# Reading a minibinder interface on an ArsR-type domain

The target is an ArsR-type helix-turn-helix (HTH) domain-containing protein from the Terrabacteria group. The site spans a helical surface, neighbouring strands and the loop between those strands. All structures and binding effects here are computed rather than measured, so they may be mistaken.

Target sequence: MAEENATSQPTHAVCESDGMPEEELLYDLADLFKVFSDTTRIKILYALMSDELSVNDLAEAIGTSQSAVSHQLRILKQSHLVKFRRDGRNIHYSLADDHVLTILDQGLTHICE

Starting binder, 81 residues: MEEALEMLAELAEIEIKLEEEGELTEDDIETAIELIAILVNQIDDEDIIKIFEDVTEEELPEKFKELLEALSEKVKKEINQ

Here is the predicted structure of the unmutated complex.
Amino acid sequence: MAEENATSQPTHAVCESDGMPEEELLYDLADLFKVFSDTTRIKILYALMSDELSVNDLAEAIGTSQSAVSHQLRILKQSHLVKFRRDGRNIHYSLADDHVLTILDQGLTHICE
Amino acid sequence: MEEALEMLAELAEIEIKLEEEGELTEDDIETAIELIAILVNQIDDEDIIKIFEDVTEEELPEKFKELLEALSEKVKKEINQ
């Protein structure tokens, strides 16, 4: 039986495991870190920490083209690290949740120790 | 302008999918809205803005070809200037 206990009543978070996580979850975790493995994407995430920003604002904030920012935002959105809100013709990007900066802060803490 | 042409090409691929399948996924609709919004703000054409700003996600498939043709025409004009 290769099926998970998907609908059984868990008394725990879905992503918790005894010792080694399931292999599929390990692949997802590795993919997540690949998304963080890019300086431009990290700059975008930090630029969004305080407020929503448009593509134009992000391009100005990090010093690159709107096309490059849009490309990276689509990667970040696909990985559920950012979201957008539409207001008429305008698109405003923000961080998907608080975990994004927590991950970055832990990484920086490690590097600066 | 080369970035605009890449975004138009991506929109054209989504439009072909719409014509072949008769519908768009929610992900395709979000991608289309995102790319159209970027192009609309770069071109800053009052007629295109008016069409786009009031289009809902439910209406997007019906308006998609009109928006794409209008954006494509304006991008081509700016390249030829």
């Amino acid at each position: 039986m290769a099926e998970e206990n998907a609908t059984s009543q868990p008394t725990h978070a879905v992503c918790e495991s005894d010792g080694m996580p399931e292999e599929e979850l390990l692949y997802d975790l590795a993919d997540l870190f690949k998304v963080f493995s890019d300086t431009t994407r990290i700059k975008i995430l930090y630029a969004l920490m305080s407020d929503e920003l448009s593509v134009n604002d992000l391009a100005e904030a990090i010093g690159t083209s709107q096309s490059a920012v849009s490309h990276q935002l689509r990667i970040l959105k696909q990985s559920h690290l950012v979201k957008f809100r539409r207001d008429g013709r305008n698109i405003h990007y923000s961080l998907a949740d608080d975990h994004v900066l927590t991950i970055l802060d832990q990484g920086l803490t490690h590097i600066c120790e | 302008m080369e970035e605009a042409l890449e975004m138009l090409a991506e929109l054209a691929e989504i439009e072909i999918k719409l014509e072949e399948e008769g519908e768009l996924t929610e992900d395709d609709i979000e991608t289309a809205i995102e790319l159209i919004a970027i192009l609309v703000n770069q071109i800053d054409d009052e007629d295109i803005i008016k069409i786009f700003e009031d289009v809902t996600e439910e209406e997007l498939p019906e308006k998609f070809k009109e928006l794409l043709e209008a954006l494509s025409e304006k991008v081509k004009k700016e390249i030829n200037q």

At the outset, binder helix 1 meets target S67 and R74, helix 2 runs from target K77 across Y93 to R89, and helix 3 lies against target R86, G88 and R89. Every replacement is in the binder, and the starting design is the first lead.

## Variant 1

Does the F52→Y variant bind the target more tightly than the current lead?

Prediction: No, binding is essentially unchanged, and the lead stays. In helix 3, either ring rests against target R86 and R89, while the backbone hydrogen-bonds to R86. The added hydroxyl finds no partner, and new contacts from binder E34 to target S70 and binder I38 to target Q66 bring no clear benefit.

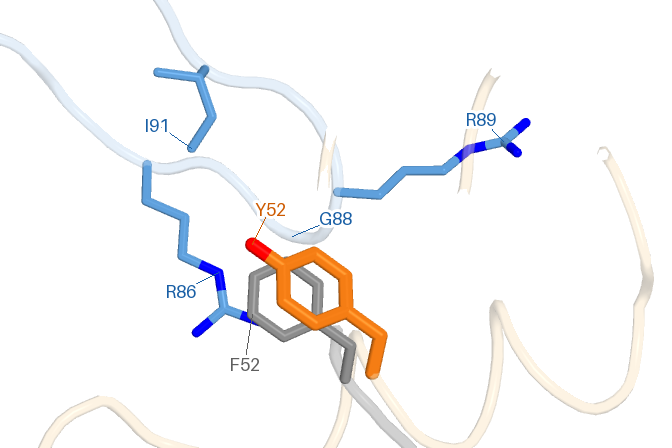
F52→Y near target R86, G88, R89 and I91, with the old side chain gray, the new one orange and target residues blue. Only one of the repeated predictions is pictured each time, with dashes for its possible hydrogen bonds; the text goes by what most predictions agree on, which may be fewer bonds.

## Variant 2

Should E34→L, F52→M and E53→P together be considered a downgrade from the current lead?

Prediction: Yes, a downgrade. The binder cannot be placed reliably, so explanations are tentative. Leucine cannot make the hydrogen bond from E34, in helix 2, to target Y93. Methionine removes the ring beside target R86 and R89, and proline may distort helix 3 near target G88.

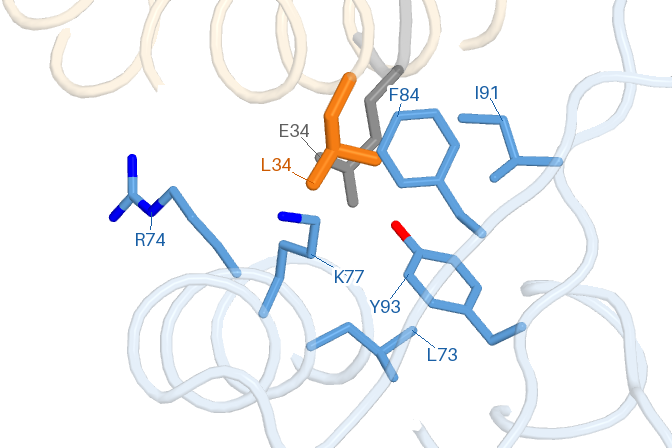
E34→L among target L73, R74, K77, F84 and Y93.

## Variant 3

What do D27→N and E30→D do to the interaction with the target?

Prediction: They tighten it, and this variant becomes the current lead. Both lie in helix 2. D27 has no steady contact, whereas N27 grazes target K77 and Q78. D30 keeps the salt bridge to target K77 and contact with F84, and also nestles against K77. A shorter acid may fit more snugly, although either replacement could be responsible.

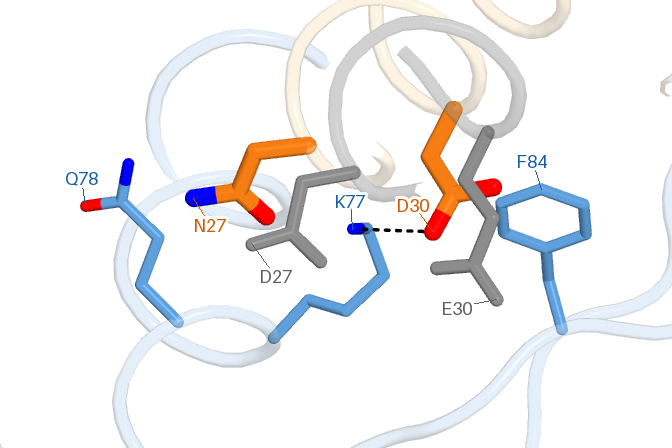
D27→N and E30→D near target K77, Q78 and F84.

## Variant 4

Were the binder to carry E34→F and F52→W, how would it fare against the current lead?

Prediction: Likely far worse, with no trustworthy binding arrangement. E34 lies against target F84 and Y93, and phenylalanine gives up its hydrogen bond to Y93. Tryptophan adds bulk beside target R86 and R89. Crowding at either position is plausible.

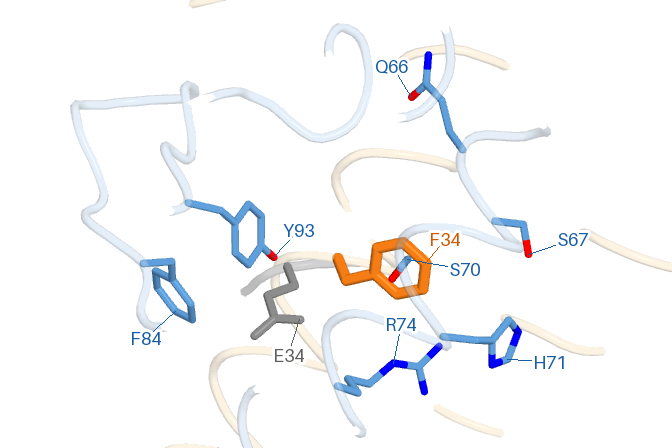
E34→F, laid onto the earlier pose, near target S70, R74, F84 and Y93.

## Variant 5

Do D30→N and E53→R give the target a stronger partner than the current lead?

Prediction: No, a much weaker one. N30 still touches target F84, but the salt bridge to K77 becomes a hydrogen bond. R53 keeps contact with target G88 and loses R89. Both replacements remove negative charge near basic target residues, which probably costs attraction.

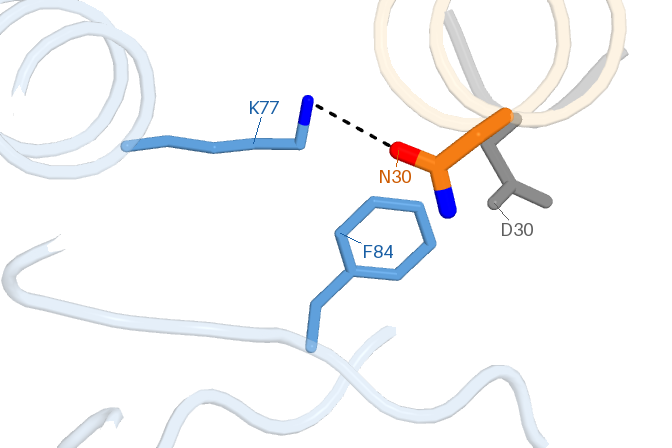
D30→N beside target K77 and F84, with the old binder laid onto the new pose.

## Variant 6

Does the variant with E10→W and T31→D bind more tightly than the current lead?

Prediction: No, binding is weaker. In helix 1, E10 forms a salt bridge with target R74 and a hydrogen bond with H71; tryptophan merely brushes R74. In helix 2, T31 rests on R74, whereas D31 only skims R74 and K77. Binder D30 also loses its salt bridge to target K77, so the new acid apparently fails to make up for two broken ion pairs.

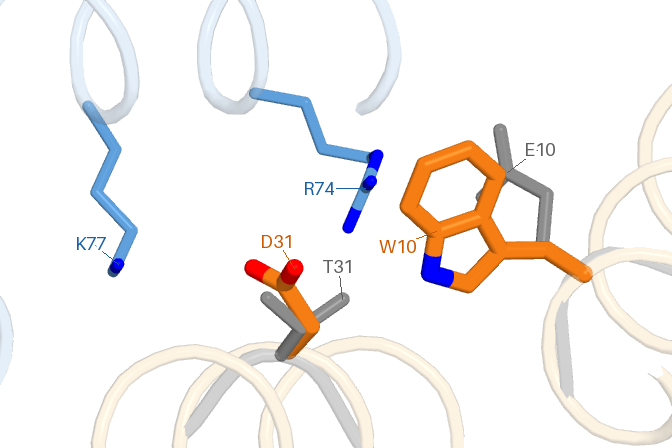
E10→W and T31→D near target R74 and K77, with the old binder laid onto the new pose.

## Variant 7

Is the combination of D30→E and F52→Y a downgrade from the current lead?

Prediction: Yes, a large one, and its placement is uncertain. Tyrosine beside target R86 and R89 is neutral in variant 1, which casts suspicion on lengthening the acid facing target K77. Yet that variant also has E30, so the known contacts do not explain such a steep drop.

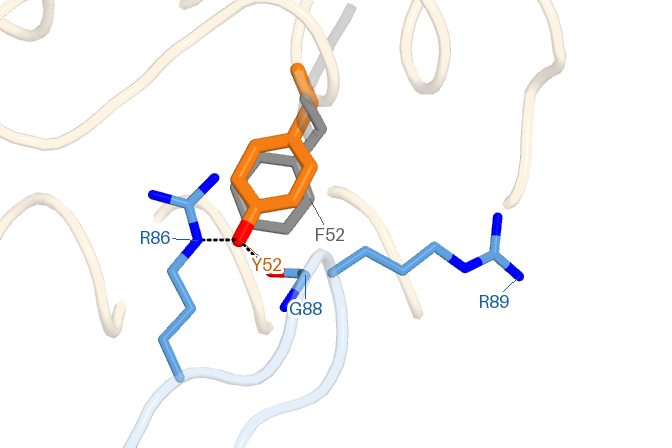
F52→Y near target R86, G88 and R89.

## Variant 8

What happens to the interaction with D30→Q and E34→K?

Prediction: It loosens greatly, and no dependable complex emerges. Glutamine cannot form the salt bridge to target K77. Lysine replaces the acid bonded to target Y93 with a positive charge, which nearby target R74 and K77 may repel.

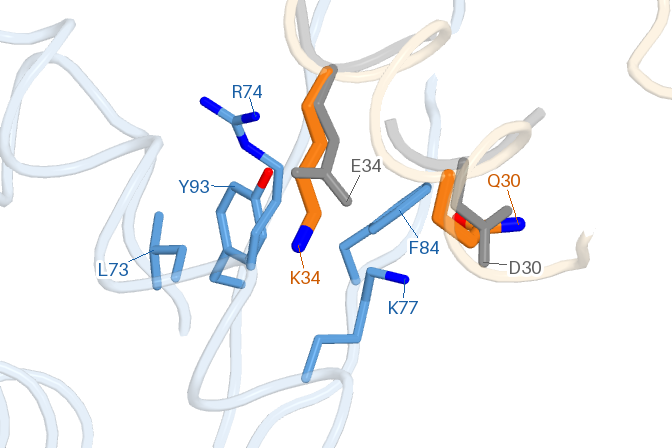
D30→Q and E34→K, laid onto the earlier pose, near target R74, K77, F84 and Y93.

## Variant 9

How would a binder carrying E34→L, V40→E and D44→E fare against the current lead?

Prediction: Likely far worse, with its position on the target unresolved. Leucine again forfeits the hydrogen bond to target Y93. V40 in helix 2 leans on target R89, and D44 in the following loop forms a salt bridge with it. Two glutamates suit arginine in charge but may upset this close fit.

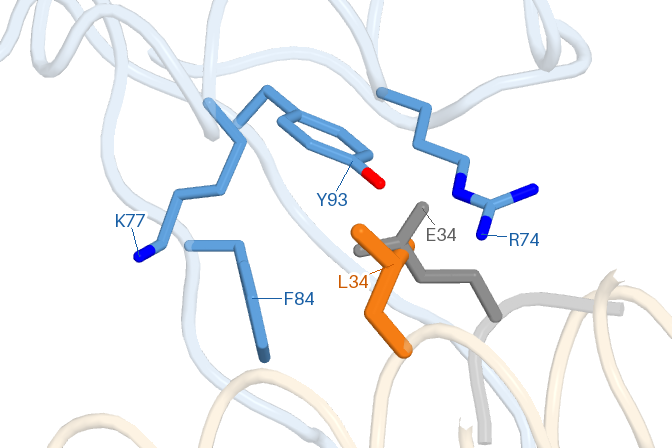
E34→L near target R74, K77, F84 and Y93.

## Variant 10

Do E34→R and L35→Y make a stronger partner for the target than the current lead?

Prediction: No, a much weaker one, with no credible docking arrangement. Arginine swaps the acid at target Y93 for a long cation near target R74 and K77. L35 in helix 2 only grazes target S70 and R74, and there may be no room for tyrosine.

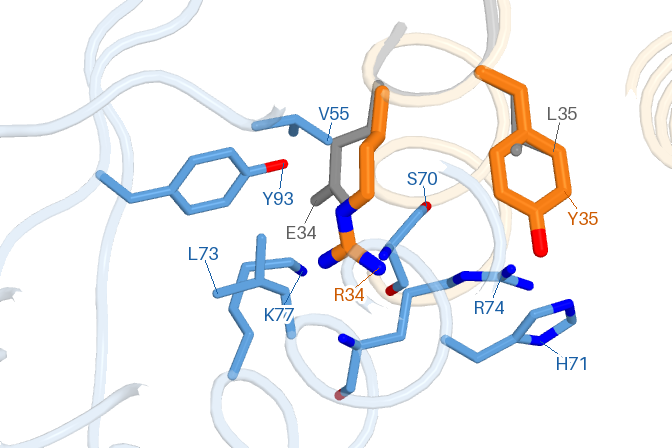
E34→R and L35→Y, laid onto the earlier pose, near target S70, R74, K77 and Y93.

## Variant 11

Does the E6→T variant bind more tightly than the current lead?

Prediction: No, binding is essentially unchanged, so E6 stays. This helix 1 glutamate lightly touches target S67 and H71, and threonine brushes S67 alone. Such glancing contact seems to contribute little in this design.

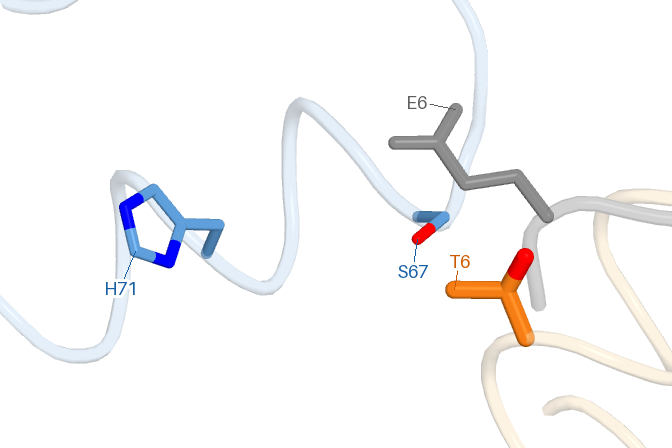
E6→T near target S67 and H71.

## Variant 12

Should E34→Y, D44→N and V55→R count as a downgrade from the current lead?

Prediction: Yes, a large downgrade. Y34 lies against target R74, F84 and Y93 but lacks the hydrogen bond to Y93. N44 reduces the salt bridge with target R89 to a hydrogen bond. Binder loop residue 55 keeps its backbone bond to target R86. Binder I33 gains contact with target F84, while binder E3 and D30 lose close contact with target S67 and K77, respectively. The lost polar pairings may outweigh the added aromatic surface.

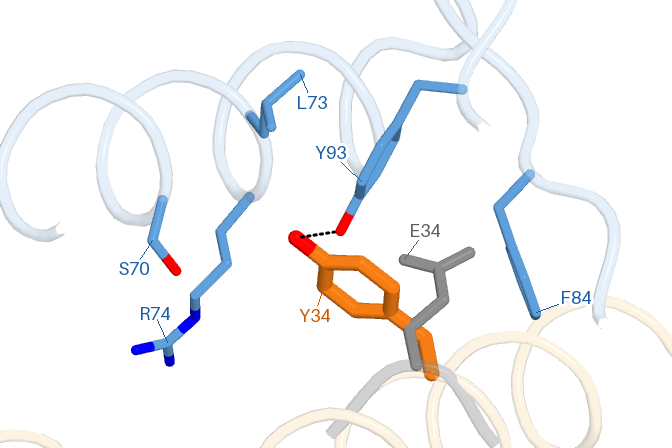
E34→Y near target R74, F84 and Y93, with the old binder laid onto the new pose.

## Variant 13

What does M7→F do to the interaction with the target?

Prediction: It tightens the interaction, and this variant becomes the current lead. M7 in helix 1 has no steady target contact, whereas F7 settles against target Q66 and S67. Binder E6 also gains a hydrogen bond to S67. This lone replacement earns the credit, probably because a rigid ring covers surface that flexible methionine leaves unused.

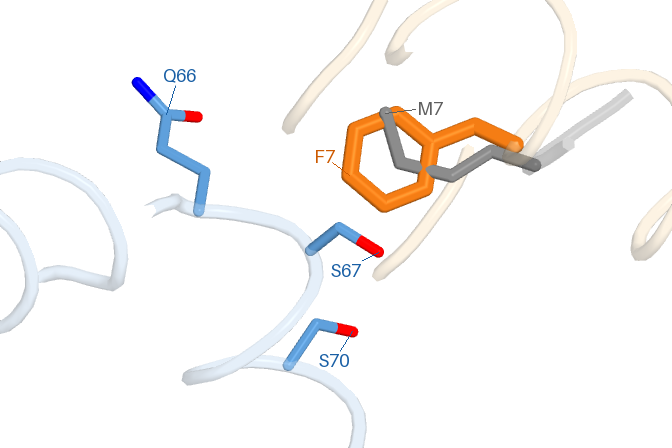
M7→F near target Q66, S67 and S70.

## Variant 14

With E34→D and I38→T, how would the binder fare against the current lead?

Prediction: Likely far worse. Like E34 in this lead, D34 hydrogen-bonds to target S70 and Y93 and rests against Y93. I38 in helix 2 presses on target V55, but smaller, polar threonine only skims V55 and Q66. Lost hydrophobic contact is the likelier cause, although it is not tested alone.

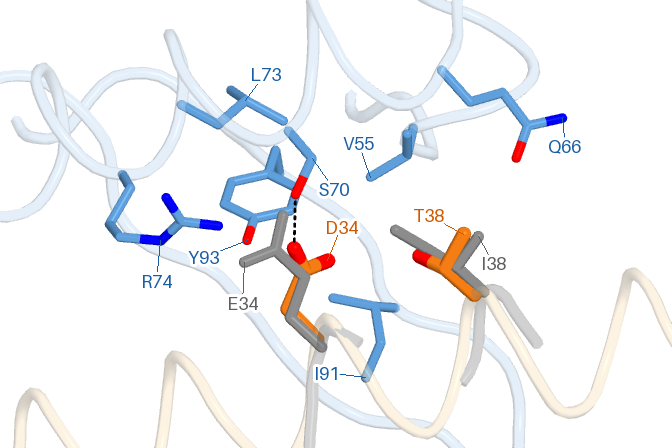
E34→D and I38→T near target V55, Q66, S70 and Y93.

## Variant 15

Does I49→Y give the target a stronger partner than the current lead?

Prediction: No, a weaker one. Both side chains touch target R89 from helix 3, but with tyrosine, binder N41 loses a hydrogen bond to R89 and binder D44 loses its salt bridge. The larger ring seems to disturb the arginine's other partnerships.

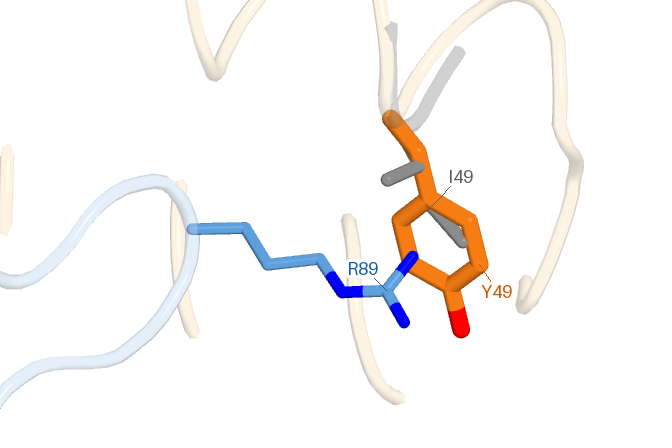
I49→Y beside target R89.

## Variant 16

Does the variant with F7→H, D30→T and I49→Y bind more tightly than the current lead?

Prediction: No, binding is far weaker, and the modelled placement is unreliable. Histidine offers a smaller, more polar ring to target Q66 and S67, and threonine cannot pair by charge with target K77. Both may compound the penalty that Y49 carries alone beside target R89.

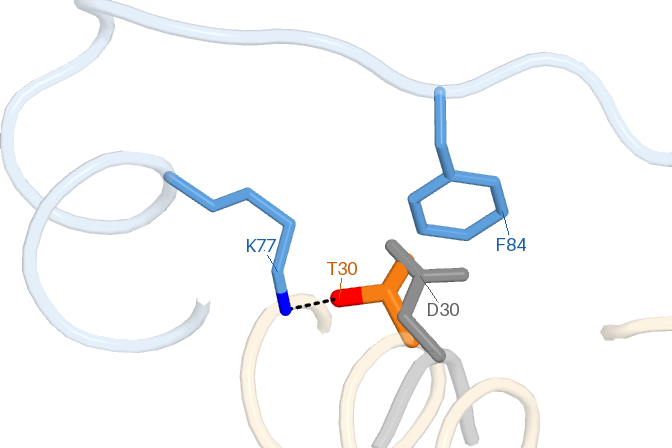
D30→T near target K77 and F84.

## Variant 17

Are E3→D, E34→M and D47→E together a downgrade from the current lead?

Prediction: No, an upgrade, and all three are carried forward. M34 gives up hydrogen bonds to target S70 and Y93 but lies against target V55, S70, L73 and Y93. In helix 1, D3 retains contact with target S67 but loses Q66 and the hydrogen bonds to the target backbone. Residue 47, in helix 3, has no steady contact either way.

Binder E6 gains a hydrogen bond to target H71, binder N27 and I33 settle against target Q78 and I91, and binder D30 sits less closely on target K77. Flexible, unbranched methionine may fill a partly hydrophobic patch that leucine and rings fit poorly, though position 34 never changes alone.

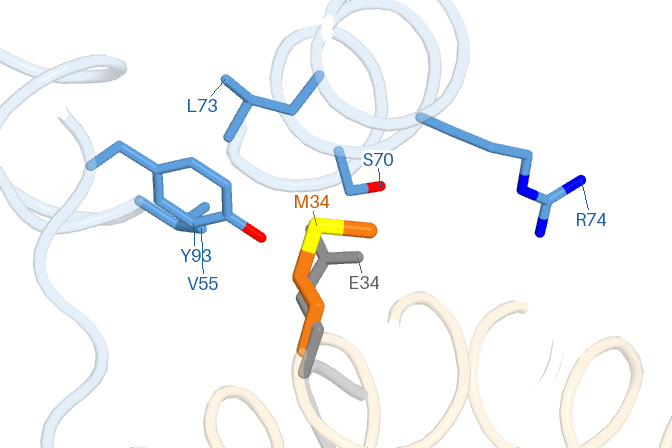
E34→M among target V55, S70, L73, R74 and Y93.

## What this target wants from a binder

The best design is variant 17, carrying E3→D, M7→F, D27→N, E30→D, E34→M and D47→E. It is predicted to bind far better than the start, with a confidently modelled interface.

Final sequence: MEDALEFLAELAEIEIKLEEEGELTENDIDTAIMLIAILVNQIDDEEIIKIFEDVTEEELPEKFKELLEALSEKVKKEINQ

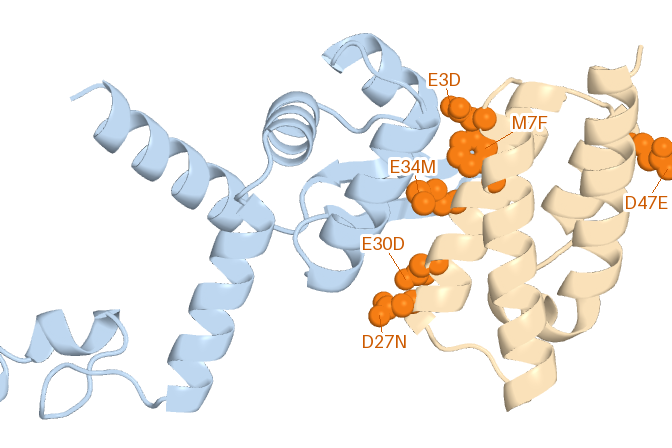
The final complex, with the target pale blue, the binder pale orange and side chains that differ from the start shown as orange spheres.

The predictions favor acids facing the target's basic residues: binder E10 at R74, D30 at K77 and D44 at R89. Between these, they favor well-fitted nonpolar side chains: binder F7 against target Q66 and S67, M34 against L73 and Y93, and I38 against V55. Around target R86 and R89, they favor keeping binder V40, N41, I49 and F52.

They disfavor tyrosine at binder position 49 and, with less certainty because the replacements come in groups, neutralizing those acids, shrinking I38, or putting leucine, rings or positive charges at position 34.